Scientist: The target is the type I-E CRISPR-associated protein Cas5/CasD from Streptomycetaceae.

Target sequence: MPGYLIHLSAPLQSAGTDADFEHRPTQLHPTRGLLTGLHASALGRPRTHLNPDLAHLTYTIRIDRPGQRLMDFHTIGGGRPRHQTVAKADGTRRAEGAGTILTERWYLADAAFTIAVTGPTPLINQLTHALDHPVYAPYLGRRSCPPDAPLRVTDITDDPVAELDHLPLHTEHPPPTVTFIHETAPTPDAAPTATLRDDPDPTQHRAFNNRDIWHTHRTIPAPTGGIGTDWIETLIAYRNRKATP

Starting minibinder: GEFKLFPLSLGKYLKVYIYEKNPETGKLELIGHLTIDKEDPENPVKVKNFKDAKMEVEVEEEEDYVRFSVYIRGKLRAVIRVYKDGRYEAEVL

The two are predicted to dock like this:
């Protein structure tokens, strides 16, 4: 099936909701809800719009940089930080007589993901036009987390999952193995790595279905990469070589 | 500051990403992007500003190309030329 690659990179990526990023202990990555929401936003669809057509998309995630979880505390009231108390049940704390309420928020710092998006040709054509000239500007979680790199990074291709092996890695030092996250078993007998409740229900607003995911770890031969504008230069050179048979 | 432009051709669109060097860190930071319809010069340029870029674009149709003059915080900083055959040039001033 045809598709394209998109790239999510920013100094900070916000968990605008807990549903935006999967944050299990071993690996963080964008959820199906986040990726579907990015496409719906580019199409100019309000949050109340159901997206049964976008349910036909398949996402494969390459982790270019895993990032680091960063905790941010917001104060309500007196502006004092949390004290060493035992009352943690509601995510807020109150020292006796202090009157301060803290709320916890986290960000994913220095992460980069490249996503192969595949689906039916008419849908892919519609989405590439929408992503290139979006109705609503895409953002990575919260609007306070602007991107630091281009979003759509390839033309439409017949095998976008295979393209993930060749597109430059957005990292200064490509690791010996690269992690990929799949929505389809890589082999018929592969047991899923996890089951996530992050697949937007095409018929019910704010409802999510379970889906299975699989992790694979692969060595990319002679990988290219870079960080920041060095990566963008490498990406442009890659695209120019690919355009010349 | 110092600026760099990175044009990325995507179908009928030319997306031009604009970076500015942060004098305090020495790092190039994305301050916005332009979206140019290479096939329909009457389609308005879409400008997205990040940070305090305040980018504005003046469009002038010439004989062989369309010129896009990019002002950042009121000063002319870059020129983009898109030719009728789809070629493009970007220059930082």
């Amino acid at each position: 099936m045809p598709g394209y690659l998109i790239h999510l990179s920013a100094p900070l990526q916000s968990a605008g909701t807990d549903a935006d990023f999967e944050h299990r202990p071993t690996q963080l990555h964008p959820t199906r809800g986040l990726l579907t929401g990015l496409h719906a936003s580019a199409l100019g669809r309000p949050r109340t719009h159901l997206n049964p057509d976008l349910a036909h998309l398949t996402y494969t995630i390459r982790i270019d940089r895993p990032g680091q979880r960063l905790m941010d505390f917001h104060t309500i009231g007196g502006g004092r930080p949390r004290h060493q108390t035992v009352a943690k049940a509601d995510g807020t704390r109150r020292a006796e007589g202090a009157g301060t309420i803290l709320t916890e928020r986290w960000y994913l710092a220095d992460a980069a993901f490249t996503i192969a998006v595949t689906g039916p040709t008419p849908l892919i054509n519609q989405l590439t036009h929408a992503l290139d000239h979006p109705v609503y500007a895409p953002y990575l979680g919260r609007r306070s987390c602007p991107p630091d790199a281009p979003l759509r990074v390839t033309d439409i291709t017949d095998d976008p999952v295979a393209e993930l092996d060749h597109l430059p890695l957005h990292t200064e030092h490509p690791p010996p193995t690269v992690t990929f996250i799949h929505e389809t078993a890589p082999t018929p007998d592969a047991a899923p790595t996890a089951t996530l409740r992050d697949d937007p229900d095409p018929t019910q607003h704010r409802a999510f279905n379970n889906r299975d995911i699989w992790h694979t770890h692969r060595t990319i031969p002679a990988p290219t990469g870079g960080i920041g504008t060095d990566w963008i230069e490498t990406l442009i050179a890659y695209r120019n070589r690919k355009a010349t048979p | 500051g110092e600026f760099k432009l990175f044009p990325l051709s995507l179908g009928k669109y030319l997306k031009v990403y604009i970076y500015e060097k942060n004098p305090e860190t020495g790092k190039l930071e994305l301050i916005g992007h332009l979206t140019i319809d290479k096939e329909d010069p009457e389609n308005p340029v879409k400008v997205k500003n990040f940070k305090d870029a305040k980018m504005e674009v003046e469009v002038e149709e010439e004989e062989d190309y369309v010129r896009f003059s990019v002002y950042i915080r009121g000063k002319l900083r870059a020129v983009i030329r898109v030719y009728k055959d789809g070629r493009y040039e970007a220059e930082v001033l």

Colleague: All structures and binding effects here are computed predictions, presumably reasonable guesses but not measurements.

Scientist: The first candidate combines K12L, Y19Q and F50Y. Binder Lys12 grazes target His129, Tyr19 hydrogen-bonds to target Asp148's backbone and rests against Thr229 and Ile232, and Phe50 covers target Pro146 and Pro147. Is this a binding upgrade or downgrade?

Colleague: A large predicted downgrade, with no reliable pose. Losing Tyr19's ring and hydroxyl may be responsible, but that mutation isn't isolated.

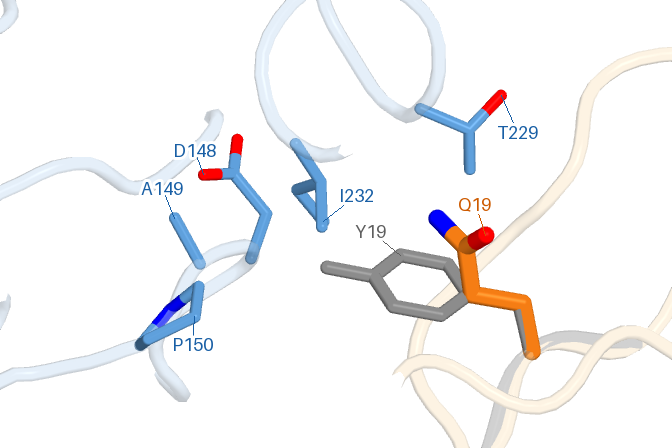
Y19Q on the earlier pose near target Asp148, Thr229 and Ile232, with the old side chain gray, the new orange and target residues blue. Each close-up shows one of several predicted models, with close polar atoms joined by dashes; only those that persist from model to model count as bonds in the text.

Scientist: On binder strand 3, Leu28 touches target Thr229 and Leu30 touches target Asp148. Are L28F and L30V together tolerated without loss of affinity?

Colleague: No, predicted affinity falls sharply, and no convincing pose emerges. Either the added bulk or the shortened side chain could be at fault.

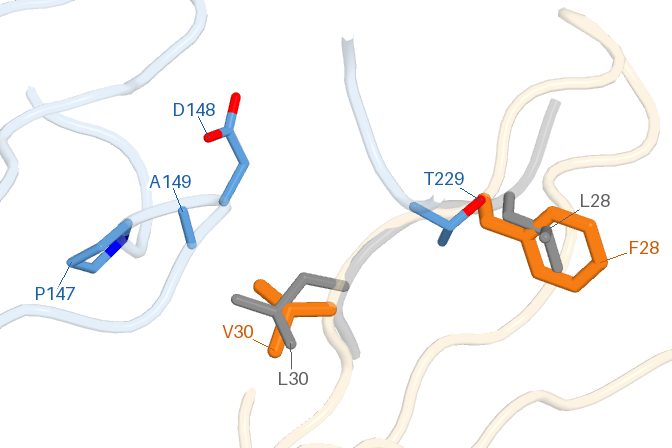
L28F and L30V near target Pro147, Asp148 and Thr229.

Scientist: Phe6, on binder strand 1, lies against the target's helical Thr229, Ile232, Glu233 and Ile236. What's the binding verdict on F6E?

Colleague: Unfavorable: much weaker predicted binding, without a dependable pose. A carboxylate probably suits neither the isoleucines nor the negative Glu233.

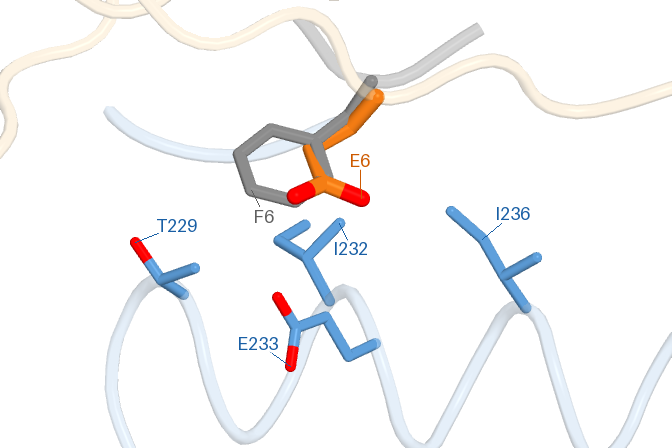
F6E beside target Ile232, Glu233 and Ile236.

Scientist: Further along that strand, Leu10 contacts target Asp132 and Arg152. Is L10F an upgrade or a downgrade?

Colleague: A predicted upgrade, making it the current lead. The ring meets target Arg152, Val153, Thr154 and Arg239, plausibly offering the arginines a broader, flatter face. Binder Leu8 also shifts from target Arg239 to Ile236.

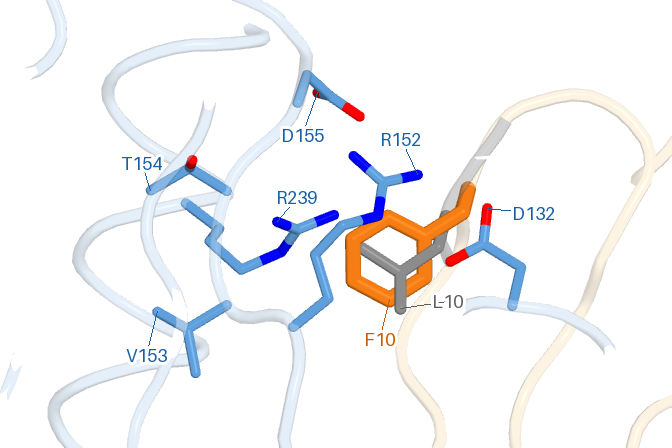
L10F among target Arg152, Val153, Thr154 and Arg239.

Scientist: Binder Phe6 now touches target Thr229, Ile232 and Ile236. Does affinity survive F6I?

Colleague: No, it is expected to drop steeply, and the pose becomes uncertain. Hydrophobicity alone seems insufficient here.

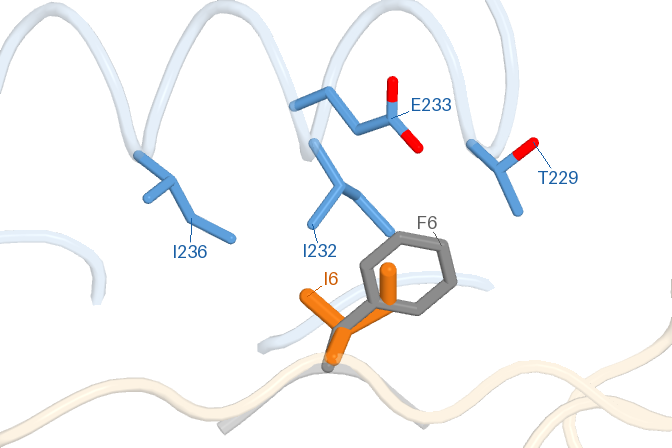
F6I facing target Thr229, Ile232 and Ile236.

Scientist: What's the verdict on F6T, replacing the same ring against that helix?

Colleague: Far weaker modelled binding, again with no trustworthy pose. Threonine, like isoleucine, branches near the backbone and probably cannot mimic a flat ring.

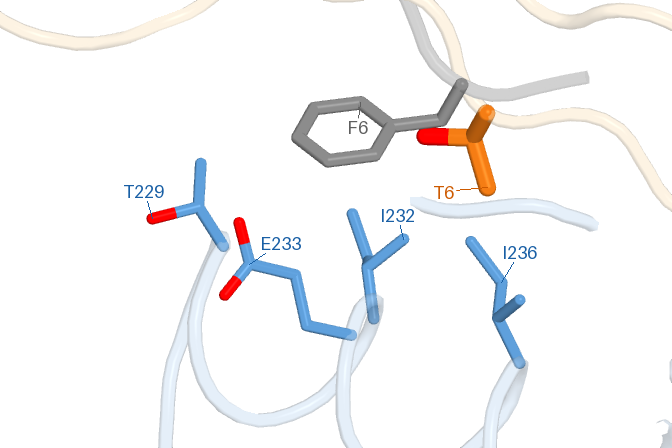
F6T facing target Thr229, Ile232 and Ile236.

Scientist: Next come F10N and H33L. Binder Phe10 lies against target Arg152 and Arg239, while strand 3's His33 grazes target Pro138. Upgrade or downgrade?

Colleague: A predicted downgrade, in a different pose. Asn10 only brushes target Thr128, His129, Asp132 and Arg152, and Leu33 finds no steady partner. Lost ring packing may contribute.

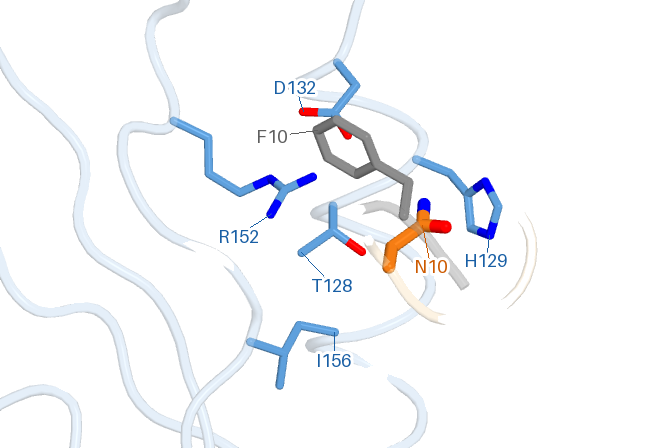
F10N near target Asp132 and Arg152, with the old binder laid onto the new pose.

Scientist: Binder Pro7 skims target Ile236, Tyr19 bridges target Asp148 and the helix, and Thr35 meets target His133 and Asp132's backbone. Are P7I, Y19R and T35H tolerated together?

Colleague: No, computed binding is far weaker, with no credible pose. Both candidates replacing Tyr19 fare badly, suggesting it matters, though each carries other mutations.

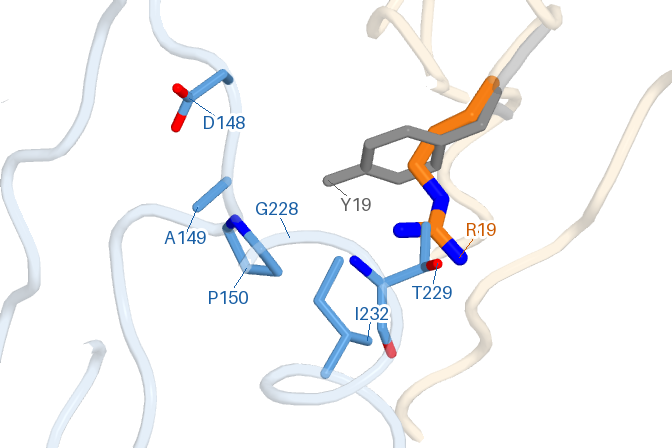
Y19R on the earlier pose, near target Asp148, Thr229 and Ile232.

Scientist: On binder strand 1, Leu8 touches target Pro150 and Ile236, and Ser9's backbone hydrogen-bonds to target Arg239. What's the verdict on L8F with S9P?

Colleague: Indifferent: no real predicted change, so the current lead stays. Phe8 adds target Ile232, Leu235 and Arg239, and Pro9 keeps the backbone bond. Binder Phe10 and Tyr13 lose some packing, perhaps offsetting the gain.

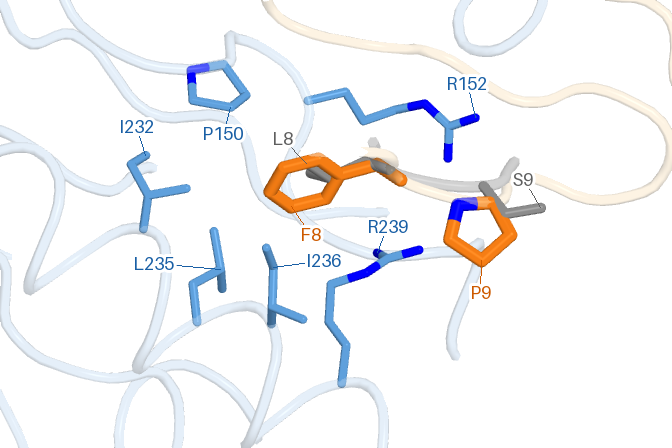
L8F and S9P near target Pro150, Ile236 and Arg239.

Scientist: Now L8F comes with K46E and K48I. On binder strand 4, Lys46 touches target His133 and bonds to Pro134's backbone, while Lys48 bonds to target Val135's backbone. Upgrade or downgrade?

Colleague: A modelled upgrade, and all three enter the current lead. Phe8 again spreads across the target helix, Glu46 hydrogen-bonds to target His133, and Ile48 covers target Pro134 and Ala137. Strand 4 may now match that loop better, though no mutation earns sole credit.

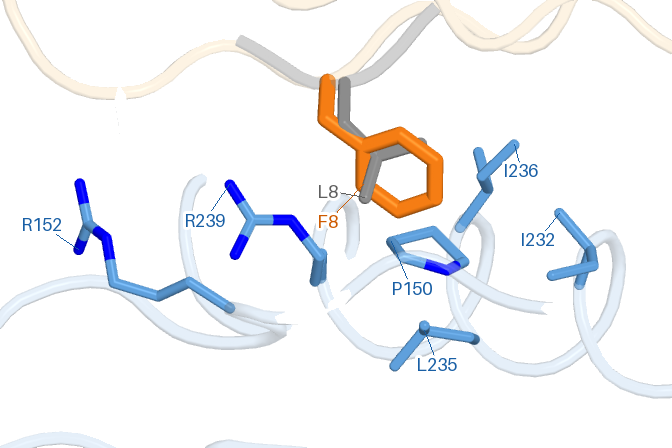
L8F among target Pro150, Ile232, Leu235, Ile236 and Arg239.

Scientist: Binder Phe6 still faces the target helix, and Phe50 now spans target Ala137, Pro138, Tyr139, Pro146 and Pro147. Is F6Y with F50L tolerated?

Colleague: Yes, with predicted affinity about unchanged, and neither is kept. Tyr6 retains the helix packing and hydrogen-bonds to target Glu233, while Leu50 hardly reaches the target. A gain and a loss may cancel.

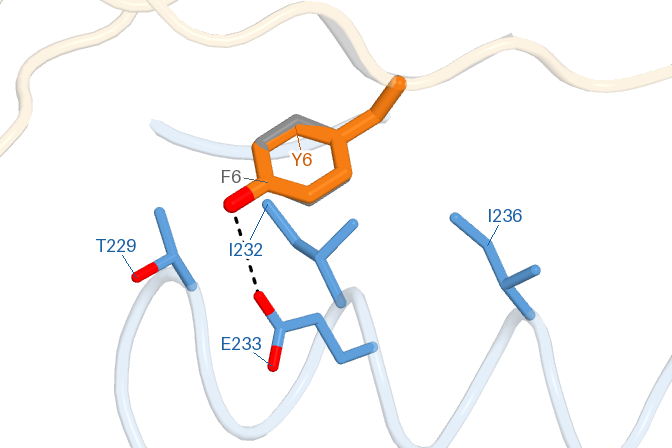
F6Y beside target Ile232, Glu233 and Ile236.

Scientist: What's the verdict on the reversion F10L, removing the ring from target Arg152, Val153, Thr154 and Arg239?

Colleague: Unfavorable: weaker expected binding. Leucine keeps only Arg152 and Thr154. Phenylalanine now beats it in two backgrounds, probably through greater reach.

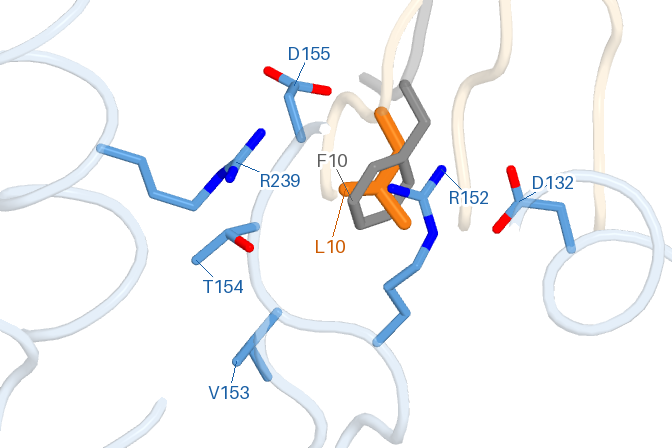
F10L near target Arg152, Thr154 and Arg239.

Scientist: F10Q replaces that same ring, alongside K15N on strand 2, where Lys15 leans on target Asp132 and bonds to its backbone. Upgrade or downgrade?

Colleague: A computed downgrade, with the binder repositioned. Gln10 bonds to the backbones of target Leu131 and Leu151, while Asn15 merely grazes target Pro146. The new bonds apparently don't repay the lost contacts.

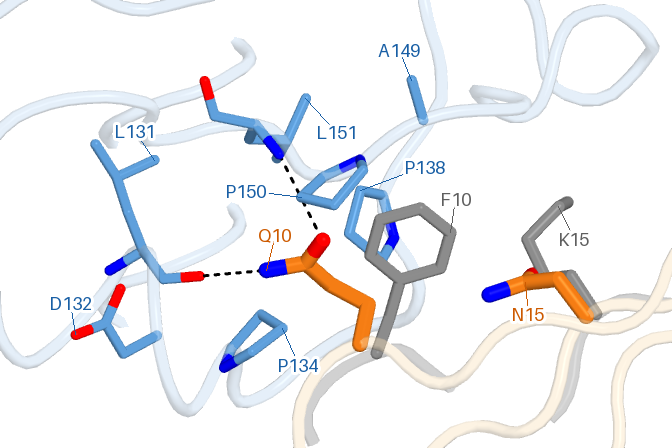
F10Q and K15N near target Leu131, Asp132 and Leu151, with the old binder laid onto the new pose.

Scientist: Binder Ser9 bonds through its backbone to target Arg239, and Leu28 touches target Thr229. Is S9P with L28F tolerated?

Colleague: Yes, and predicted affinity even improves, so both join the current lead. Each keeps its partner, and binder Lys4 gains packing and a hydrogen bond with target Thr229. Proline might stiffen the backbone usefully, but the contacts don't reveal which mutation helps.

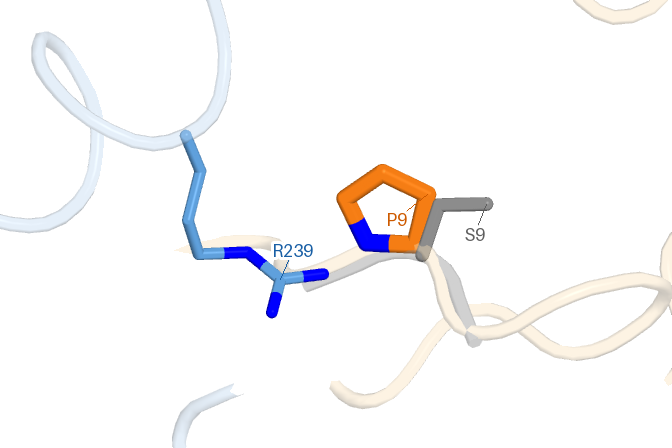
S9P beside target Arg239.

Scientist: Binder Phe10 meets target Arg152, Thr154 and Arg239, while Ile48 and Phe50 cover the target loop around Ala137. What's the verdict on F10N, I48K and F50L?

Colleague: No real change in modelled binding, and none is kept. Lys48 and Leu50 make little contact, but Asn10 hydrogen-bonds to target Asp132, Arg239 and Arg152's backbone. That polar network may compensate for lost packing.

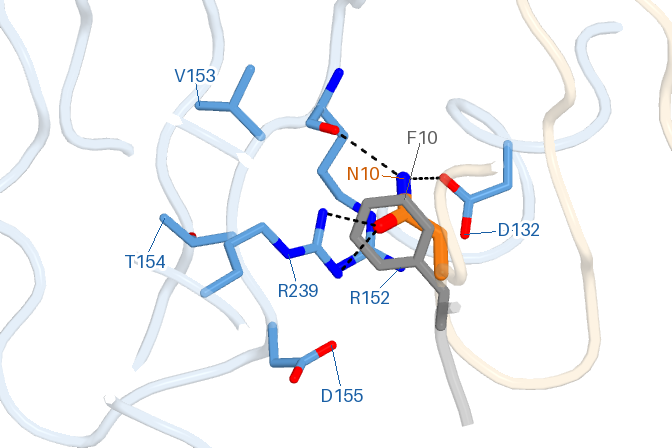
F10N among target Asp132, Arg152 and Arg239.

Scientist: Binder Leu30 rests on target Pro147 and Asp148. Is L30V alone an upgrade or a downgrade?

Colleague: A large predicted downgrade. Valine keeps only Asp148, and binder Thr35 and Ile48 lose contacts too, so leucine's reach may help seat the sheet. This could also explain the earlier result for L28F with L30V.

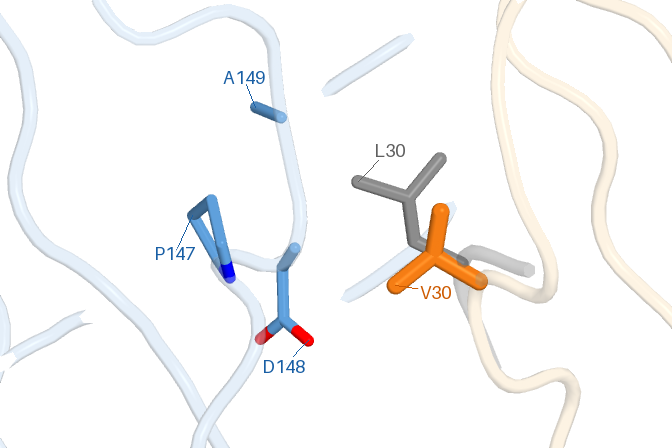
L30V beside target Pro147, Asp148 and Ala149.

Scientist: Binder Phe6 lies on the target helix, Glu46 bonds to target His133, and Phe50 covers the proline-rich target loop. Are F6A, E46Q and F50E tolerated?

Colleague: No, predicted affinity declines. Ala6 scarcely reaches the helix, Gln46 touches target His133 and bonds to Pro134's backbone, and Glu50 retains only target Pro146. Losing both rings probably hurts, though the contacts don't explain why this is milder than F6I alone.

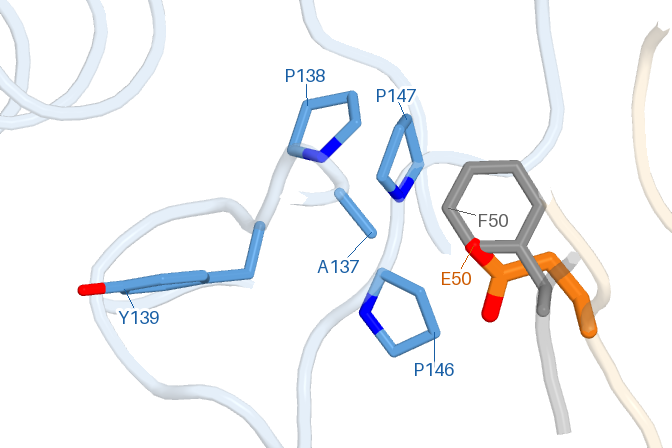
F50E near target Ala137, Pro138, Tyr139, Pro146 and Pro147.

Scientist: Which design is best overall?

Colleague: The one carrying L8F, S9P, L10F, L28F, K46E and K48I. It has a confidently modelled interface and is predicted to bind far better than the start.

Final sequence: GEFKLFPFPFGKYLKVYIYEKNPETGKFELIGHLTIDKEDPENPVEVINFKDAKMEVEVEEEEDYVRFSVYIRGKLRAVIRVYKDGRYEAEVL

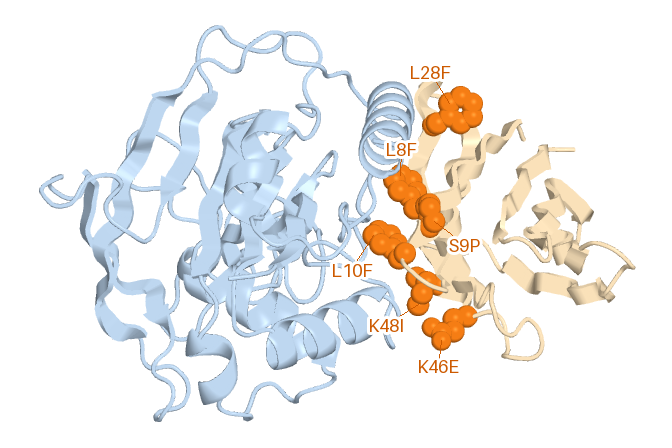
The final complex, with the target pale blue, the binder pale orange and side chains differing from the start as orange spheres.

Scientist: What does this target want from a binder?

Colleague: The predictions favor an aromatic first strand: Phe6 and Phe8 against the target helix around Ile232 and Ile236, and Phe10 against target Arg152 and Arg239. Tyrosine at 6 and asparagine at 10 break even in particular combinations. They also favor binder Leu30 on target Pro147 and Asp148 and, less certainly, Tyr19 and Lys15 bonding to the target backbone.

Binder Glu46 at target His133 and nonpolar Ile48 at target Pro134 are favored together with Phe8, while binder Pro9 and Phe28 are favored as a pair. Binder Phe50 covers the target's loop prolines broadly, although leucine passes in combination.

The predictions argue against small, beta-branched or acidic residues at binder position 6, leucine at 10 and valine at 30. Side-chain shape appears to matter here, since even swapping one hydrophobic residue for another can be costly.